Biochemist: The target is a copper chaperone from Gammaproteobacteria: MKVQLNVTGMTCNHCISMVNKAIAALQADAKVTADLALQQVSVESRLTAEEIIAALDDAGYPATER

The starting binder is a nanobody, numbered sequentially along its chain: QVQLQESGGGLVQTGGSLRLSCKASGRIDSDTIMAWSRQAPGKQREFVASIFWSDGSTYYSGSVKGRFTVSRDNAKETVYLQMNDLKPEDSAVYYCAATVITEEGSTYTTETYWGRGTQVTVSS

A model of the two together, with the target as the first chain:
Amino acid sequence: MKVQLNVTGMTCNHCISMVNKAIAALQADAKVTADLALQQVSVESRLTAEEIIAALDDAGYPATER
Amino acid sequence: QVQLQESGGGLVQTGGSLRLSCKASGRIDSDTIMAWSRQAPGKQREFVASIFWSDGSTYYSGSVKGRFTVSRDNAKETVYLQMNDLKPEDSAVYYCAATVITEEGSTYTTETYWGRGTQVTVSS
Repeated sequence: MKVQLNVTGMTCNHCISMVNKAIAALQADAKVTADLALQQVSVESRLTAEEIIAALDDAGYPATER
Repeated sequence: QVQLQESGGGLVQTGGSLRLSCKASGRIDSDTIMAWSRQAPGKQREFVASIFWSDGSTYYSGSVKGRFTVSRDNAKETVYLQMNDLKPEDSAVYYCAATVITEEGSTYTTETYWGRGTQVTVSS
């Protein structure tokens, strides 16, 4: 399942690590692709968009599904 | 690339304890996330615990929280899983994983490497 998100708070390299950390806590082998310039994240995993969005929100990175 | 070697699995009685180890080699950096997952027969592999290499932050699945502790030894490049109060439901092959981040331009992509697994069997 591939989930595509806008993550507008993702403004620096450290943010990428924190976003990945939040998703990996739910599924360690989730494939995360993030574009810092576009502030977009793509997640290939078994997780739903709702689960991913909740995890990112808890980590301080509010996200919306594209 | 990262190479991972799990050890410490075995047979233990309900209520018992085991400590798993995962020795990592290759490209480990501060952004690396180390994790334990497990897979029981007929089930999908499930997340158990993770640790962020840089600051030692940890996360646990609800089913193991309070019973399992993940930790690291930076000098040995080794991650541990201390499993206490084991239940038959914890029986599975336990896999170590390392997730690293690759940067190309403004794009960041994760890559996950897996160990071969170690069997944990909890008898009643």

Structural biologist: Every structure here is computed, and every binding outcome is inferred from those structures, with nothing measured.

Biochemist: Consider T99→V/T107→I/T109→I in the binder. Does it raise, lower, or preserve binding to the target?

Structural biologist: It raises predicted binding, and this mutant becomes the baseline. All three changes are in CDR3. T107 and T109 only graze a target strand, whereas the isoleucines pack against its D35 and T33. V99 trades a hydrogen bond to the backbone of target A28 for packing. Isoleucine keeps threonine's strand-friendly branching and adds nonpolar surface, which may help, though no single change can take the credit.

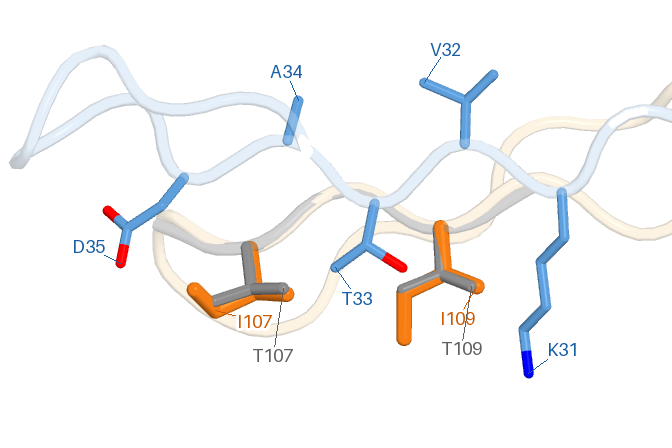
T107→I/T109→I beside target K31 to D35, with old side chains gray, new ones orange and target residues blue. The close-ups each come from a single predicted structure, whose polar contacts are dashed; the text follows the consensus of the predictions, so the two can differ.

Biochemist: Does S50→V/T110→K reduce the binder's affinity for the target?

Structural biologist: Yes, predicted affinity falls sharply, and no reliable binding arrangement emerges. S50 in CDR2 only brushes target A25, but T110 packs against target N20 and V32 and hydrogen-bonds to the backbone of A30 and V32. A long, charged lysine probably fits poorly where that short side chain sits.

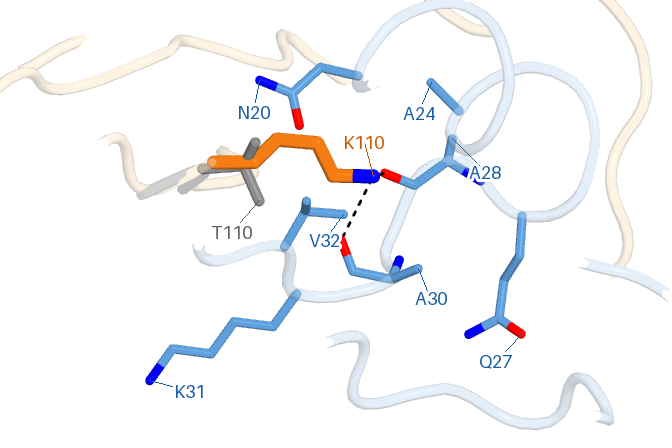
T110→K with target N20, A30, V32 and their neighbours.

Biochemist: What happens to binding if we go with I107→M/Y108→F/T110→V?

Structural biologist: It is predicted to get much weaker, with no trustworthy complex to inspect. In the baseline, Y108 hydrogen-bonds to target N13, and T110 to the target backbone. Phenylalanine and valine keep roughly the same shapes but lack the hydroxyls, a plausible cost. Methionine could also disturb the packing against target D35.

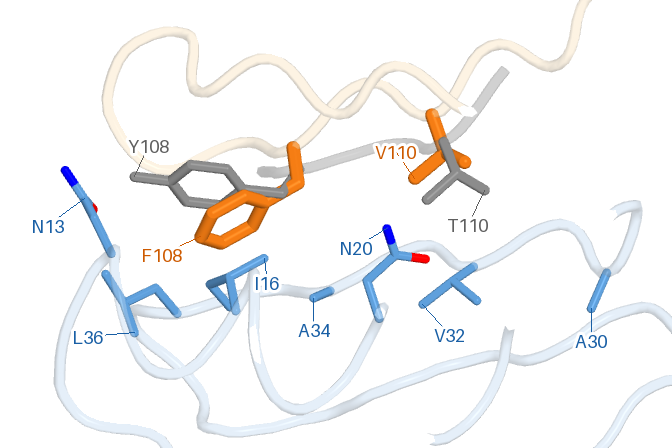
Y108→F/T110→V laid onto the baseline pose, near target N13, I16, A30 and V32.

Biochemist: Up, down, or flat: binding after I33→V/F52→W/S57→I?

Structural biologist: Down, in the prediction. Shortening I33 in CDR1 gives up packing against target N20, K21 and A24. In CDR2, W52 extends its contacts to target S17, while I57 replaces a hydrogen bond to target K21 with packing. Losing a polar partner for that lysine may outweigh the larger ring's reach.

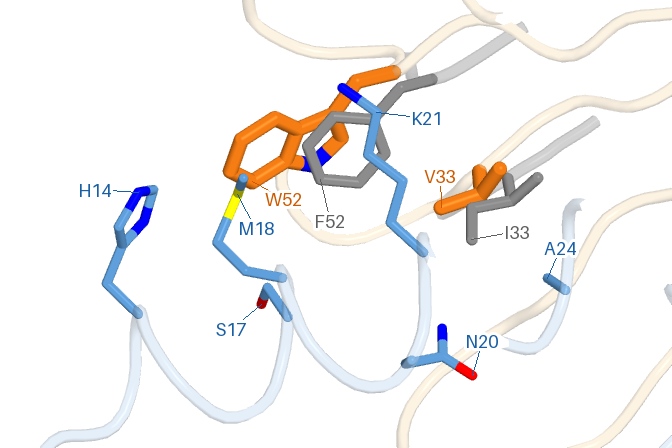
F52→W/I33→V beside target S17, M18, N20 and K21.

Biochemist: Does D31→W/V99→R favour binding or disfavour it?

Structural biologist: It disfavours modelled binding, despite new contacts. W31 in CDR1 lies against target N13 and S17, where aspartate hardly reached, and R99 hydrogen-bonds to target N20 and the backbone of A28 and A30. Meanwhile, binder T110 loses its contacts with N20 and A30, so arginine may be competing for the same partners.

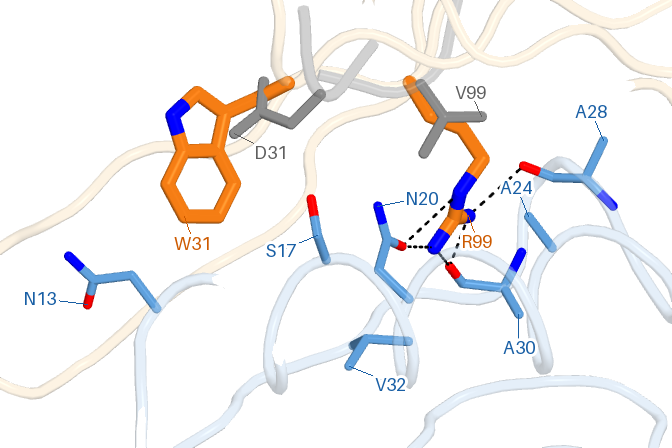
V99→R/D31→W with target N13, S17, N20, A28 and A30.

Biochemist: True or false: compared with the baseline, D31→L/D55→I/T112→Y changes binding very little.

Structural biologist: False; predicted binding deteriorates badly, and the binder cannot be placed with confidence. Isoleucine cannot keep the salt bridge from D55 in CDR2 to target K21. Tyrosine also puts a large ring where T112 hydrogen-bonds to the backbone of target A28 and rests against D29. Either could be costly, while binder D31 has little contact to lose.

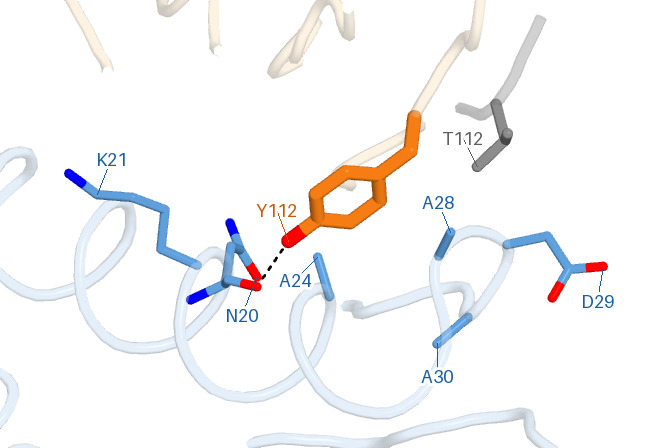
T112→Y near target A24, A28, D29 and A30.

Biochemist: Consider F52→W/S106→N. Does it raise, lower, or preserve binding?

Structural biologist: It lowers predicted binding greatly. W52 stays against target K21 and exchanges M18 for S17. N106 in CDR3 keeps the backbone hydrogen bond with target L36 and adds packing against A37. These modest differences do not explain so large a drop.

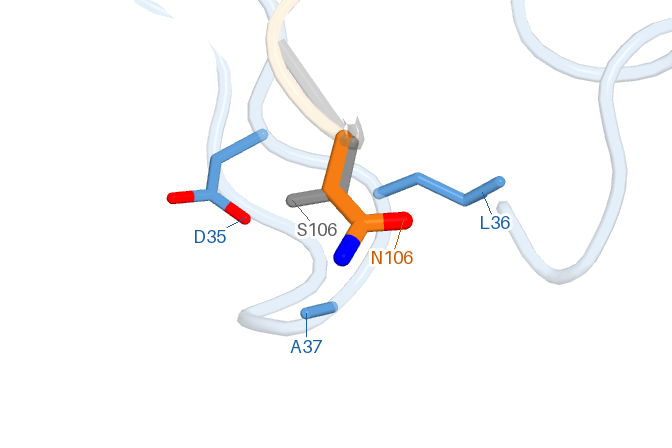
S106→N beside target D35, L36 and A37.

Biochemist: Does Y108→V/T112→R reduce affinity?

Structural biologist: Yes, computed affinity drops steeply, leaving no convincing complex. Valine is probably too short to cover target N13, I16 and L36 as the tyrosine does. Arginine might seem a good partner for target D29, but it replaces a compact threonine already hydrogen-bonded to that loop.

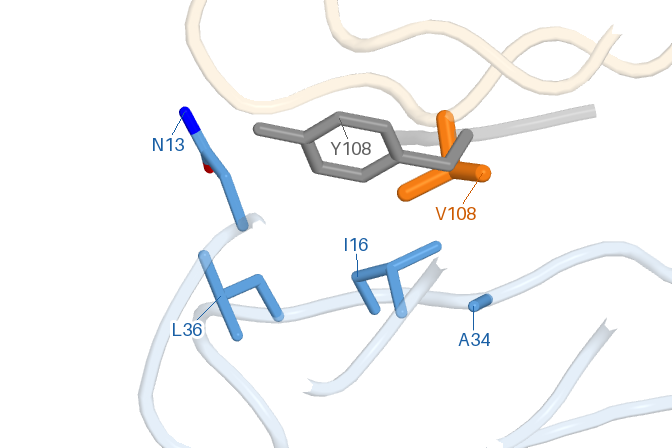
Y108→V laid onto the baseline pose, with target N13, I16, A34 and L36.

Biochemist: What happens to binding with V99→W/I109→L?

Structural biologist: It is expected to get far weaker, and the binder's placement becomes uncertain. Tryptophan may crowd the spot where V99 meets target A28. Leucine also moves the branch point of the side chain resting on target T33, which may suit an extended backbone less well.

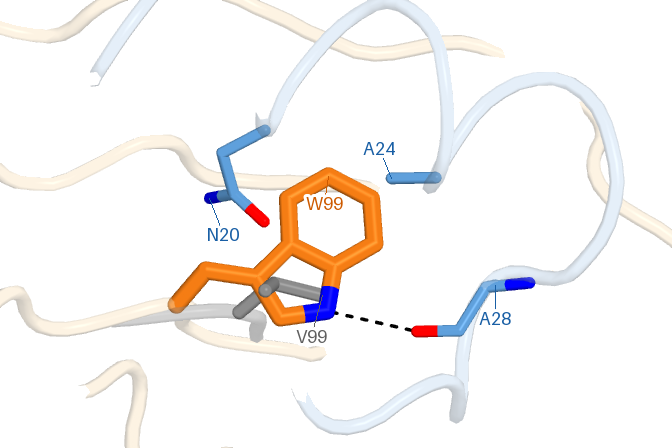
V99→W near target N20, A24 and A28.

Biochemist: Up, down, or flat: binding after S106→A/I109→L?

Structural biologist: Down, as modelled. A106 retains the backbone hydrogen bond with target L36, and L109 still packs against target T33, so the contacts offer no clear cause. The missing serine hydroxyl or leucine's lower preference for strands could contribute.

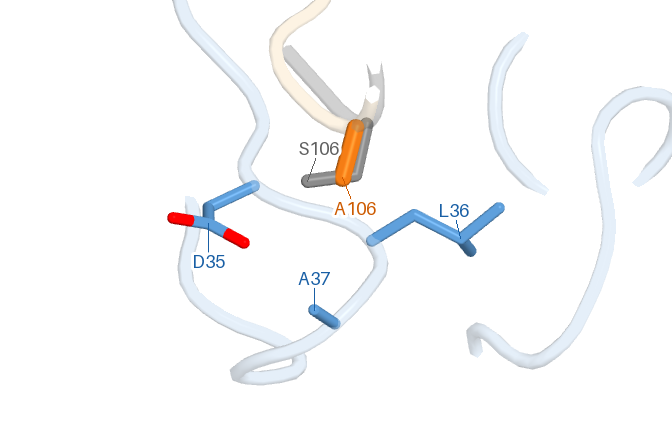
S106→A beside target D35, L36 and A37.

Biochemist: Does S57→R/S106→T/I109→V favour binding or disfavour it?

Structural biologist: It strongly disfavours predicted binding, and no dependable pose emerges. Arginine puts a positive charge where S57 hydrogen-bonds to target K21, so repulsion is plausible. Threonine also adds a branch beside the backbone pairing with target L36, and valine offers target T33 less surface.

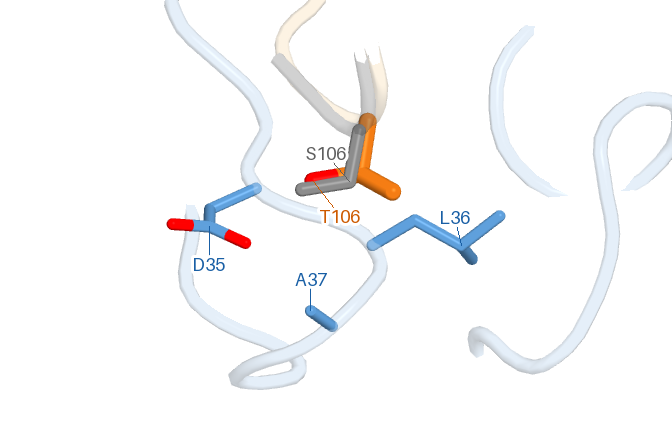
S106→T with target D35, L36 and A37.

Biochemist: True or false: compared with the baseline, F52→G/E104→S changes binding very little.

Structural biologist: False; predicted binding improves, and both changes join the baseline. Glycine gives up the ring's packing against target M18 and K21, and CDR3 position 104 has no steady contact before or after. Elsewhere, framework W114 gains packing against target A28, while Y108 loses its packing against target N13. Removing bulk may let the binder settle differently, but removing the charge could matter too.

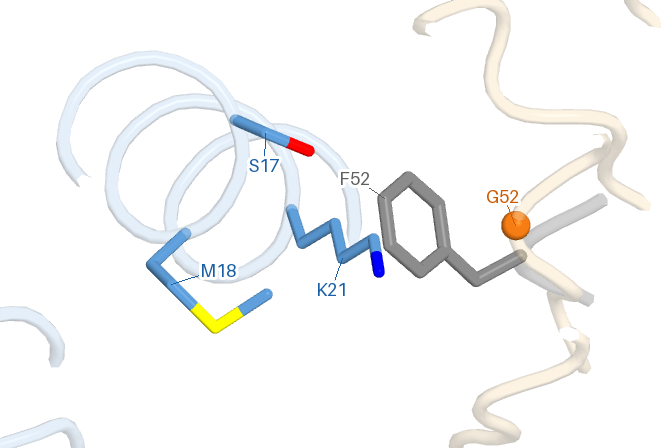
F52→G beside target S17, M18 and K21.

Biochemist: Consider Y59→K/V99→L/S106→R. Does it raise, lower, or preserve binding?

Structural biologist: It lowers computed binding by a wide margin. R106 forms a salt bridge with target D35 but loses the backbone hydrogen bond with L36. K59 in CDR2 lies against target K21, like charge beside like, and binder D55 loses its salt bridge there. L99 makes only glancing contact, as valine does in this baseline. The new charge pair apparently cannot repay the disruption.

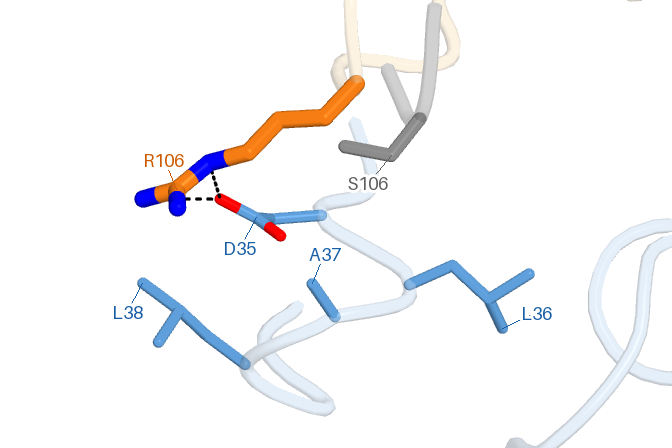
S106→R with target D35, L36, A37 and L38.

Biochemist: Does I33→V/I109→T reduce affinity?

Structural biologist: No, predicted affinity seems steady, and the baseline keeps both isoleucines. V33 largely withdraws from target N20 and K21, and T109 from target T33. That packing appears dispensable in this background, which cautions against crediting I109 alone for the first mutant's gain.

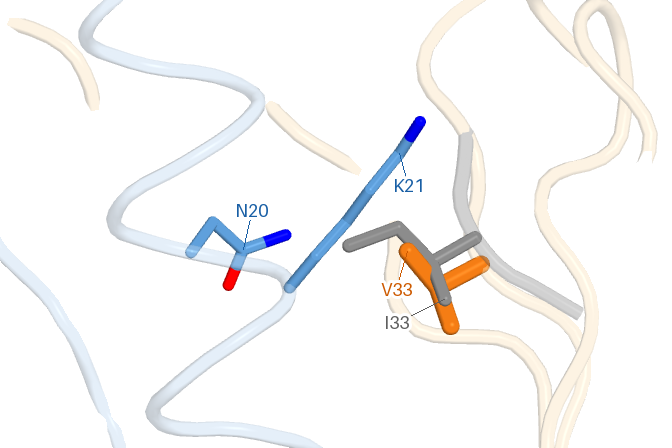
I33→V beside target N20 and K21.

Biochemist: What happens to binding if we go with I33→E/D55→S?

Structural biologist: It gets much weaker in the prediction, with no credible bound arrangement. Serine removes the salt bridge to target K21, and a glutamate where I33 meets target N20 and K21 does not rescue binding. The acid's exact position may matter, or partly burying a new charge may be costly.

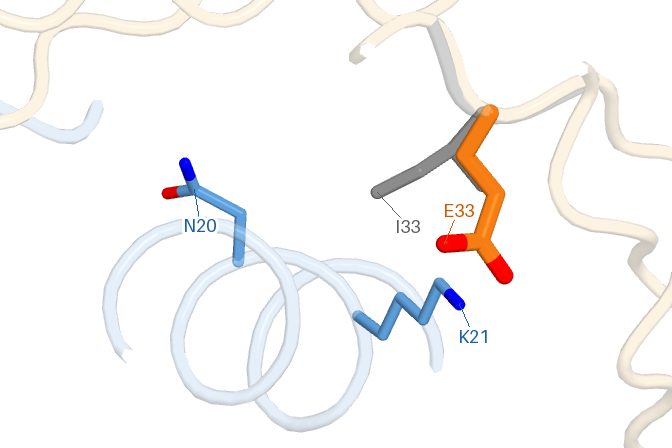
I33→E laid onto the baseline pose, near target N20 and K21.

Biochemist: Up, down, or flat: binding after S57→E/Y108→G?

Structural biologist: Far down, as computed. G108 keeps the backbone hydrogen bond with target A34 but loses the bond to N13 and the packing against I16 and L36. E57 scarcely reaches target K21 despite its opposite charge, so serine's hydrogen bond goes unreplaced. Binder S106 also loses its bond to target D35. Backbone pairing alone seems insufficient.

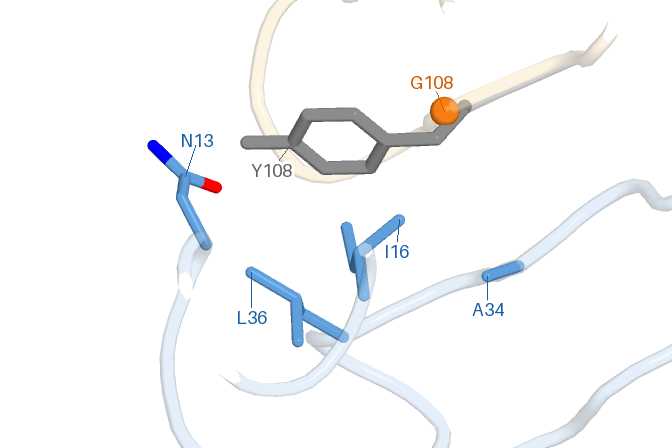
Y108→G with target N13, I16, A34 and L36.

Biochemist: Does G52→S/Y108→F/T110→F favour binding or disfavour it?

Structural biologist: It heavily disfavours modelled binding. Both phenylalanines pack against the target and keep their backbone pairing, but the side-chain hydrogen bonds to target N13, A30 and V32 disappear. S52 makes no steady contact, and binder D55 loses its salt bridge. This again suggests that the hydroxyls matter, though neither is removed alone.

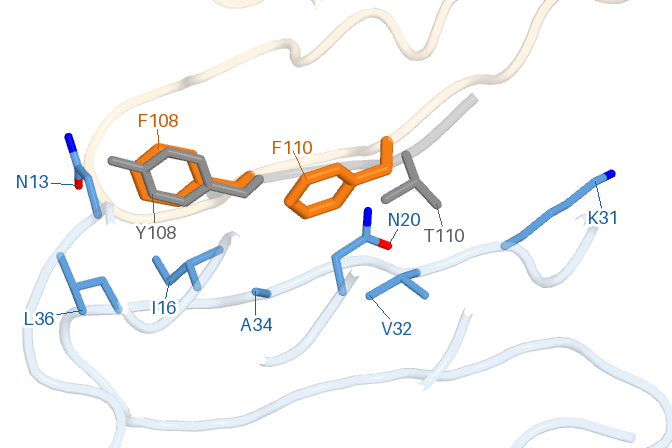
Y108→F/T110→F near target N13, I16, N20, V32 and L36.

Biochemist: True or false: compared with the baseline, I33→V/Y59→D changes binding very little.

Structural biologist: False; predicted binding deteriorates severely, and the pose is unresolved. Since I33→V is tolerated alongside I109→T, suspicion falls on Y59→D. Tyrosine covers A25 on the target helix, a nonpolar surface that a short, charged aspartate probably suits poorly.

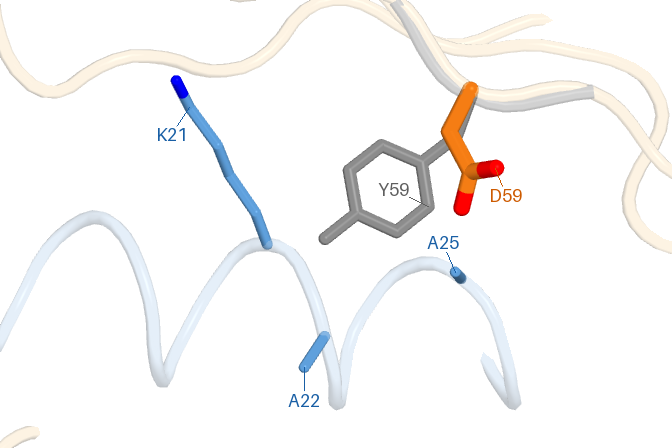
Y59→D laid onto the baseline pose, beside target K21, A22 and A25.

Biochemist: Consider the binder changes D29→S/S54→G. Do they raise, lower, or preserve binding?

Structural biologist: They raise predicted binding, and this mutant becomes the baseline. Neither position 29 in CDR1 nor 54 in CDR2 contacts the target steadily, before or after, so direct contacts cannot explain the gain. An effect on loop shape or overall charge is possible.

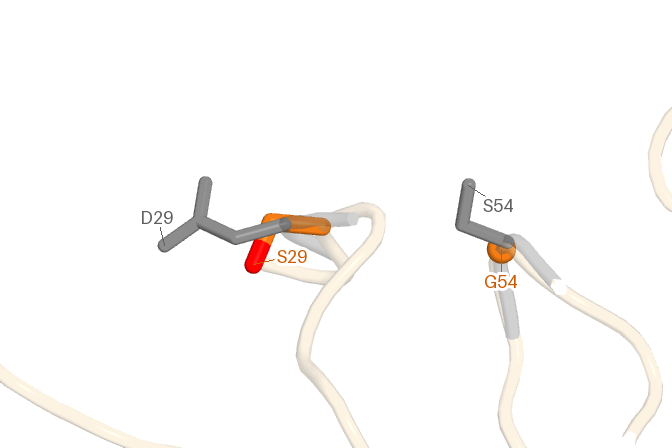
D29→S/S54→G on the binder, with no target residue close enough to be drawn.

Biochemist: Which design is best overall?

Structural biologist: That baseline, carrying D29→S/F52→G/S54→G/T99→V/E104→S/T107→I/T109→I. It has a confidently modelled interface and is predicted to bind far better than the start. Its sequence is: QVQLQESGGGLVQTGGSLRLSCKASGRISSDTIMAWSRQAPGKQREFVASIGWGDGSTYYSGSVKGRFTVSRDNAKETVYLQMNDLKPEDSAVYYCAAVVITESGSIYITETYWGRGTQVTVSS

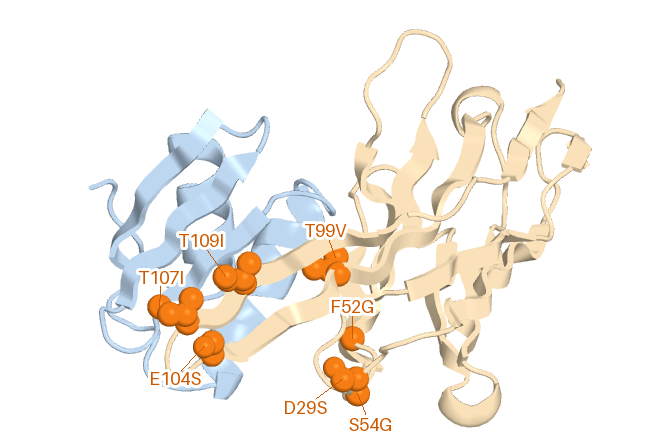
The final complex, with the target pale blue, the binder pale orange and side chains that differ from the start as orange spheres.

Biochemist: What does this target want from a binder?

Structural biologist: The predictions favour a CDR3 running alongside the target strand, with binder positions 106, 108 and 110 pairing backbone to backbone with target L36, A34 and V32. They favour a small serine at 106, a tyrosine at 108 that covers target I16 and L36 while bonding to N13, and threonines at 110 and 112 that bond to the target backbone. Isoleucine suits binder positions 107 and 109, though threonine seems tolerable at 109, and compact valine suits 99.

Against the target helix, they favour binder D55 and S57 as charged and polar partners for target K21, with aromatic Y59 and framework F47 over the nearby alanines. Framework W114 covers the target loop at A28 and D29. Small residues do well at binder positions 29, 52, 54 and 104, with little direct contact.

Because the changes come in groups, individual preferences remain inferences. Still, the predictions argue against bulk at binder positions 52, 99, 110 and 112, stripping the hydroxyls from 108 and 110, removing the acid at 55, and putting charges at 57 or 59. Added contacts are not favoured when they come at the expense of the existing hydrogen bonds and salt bridge.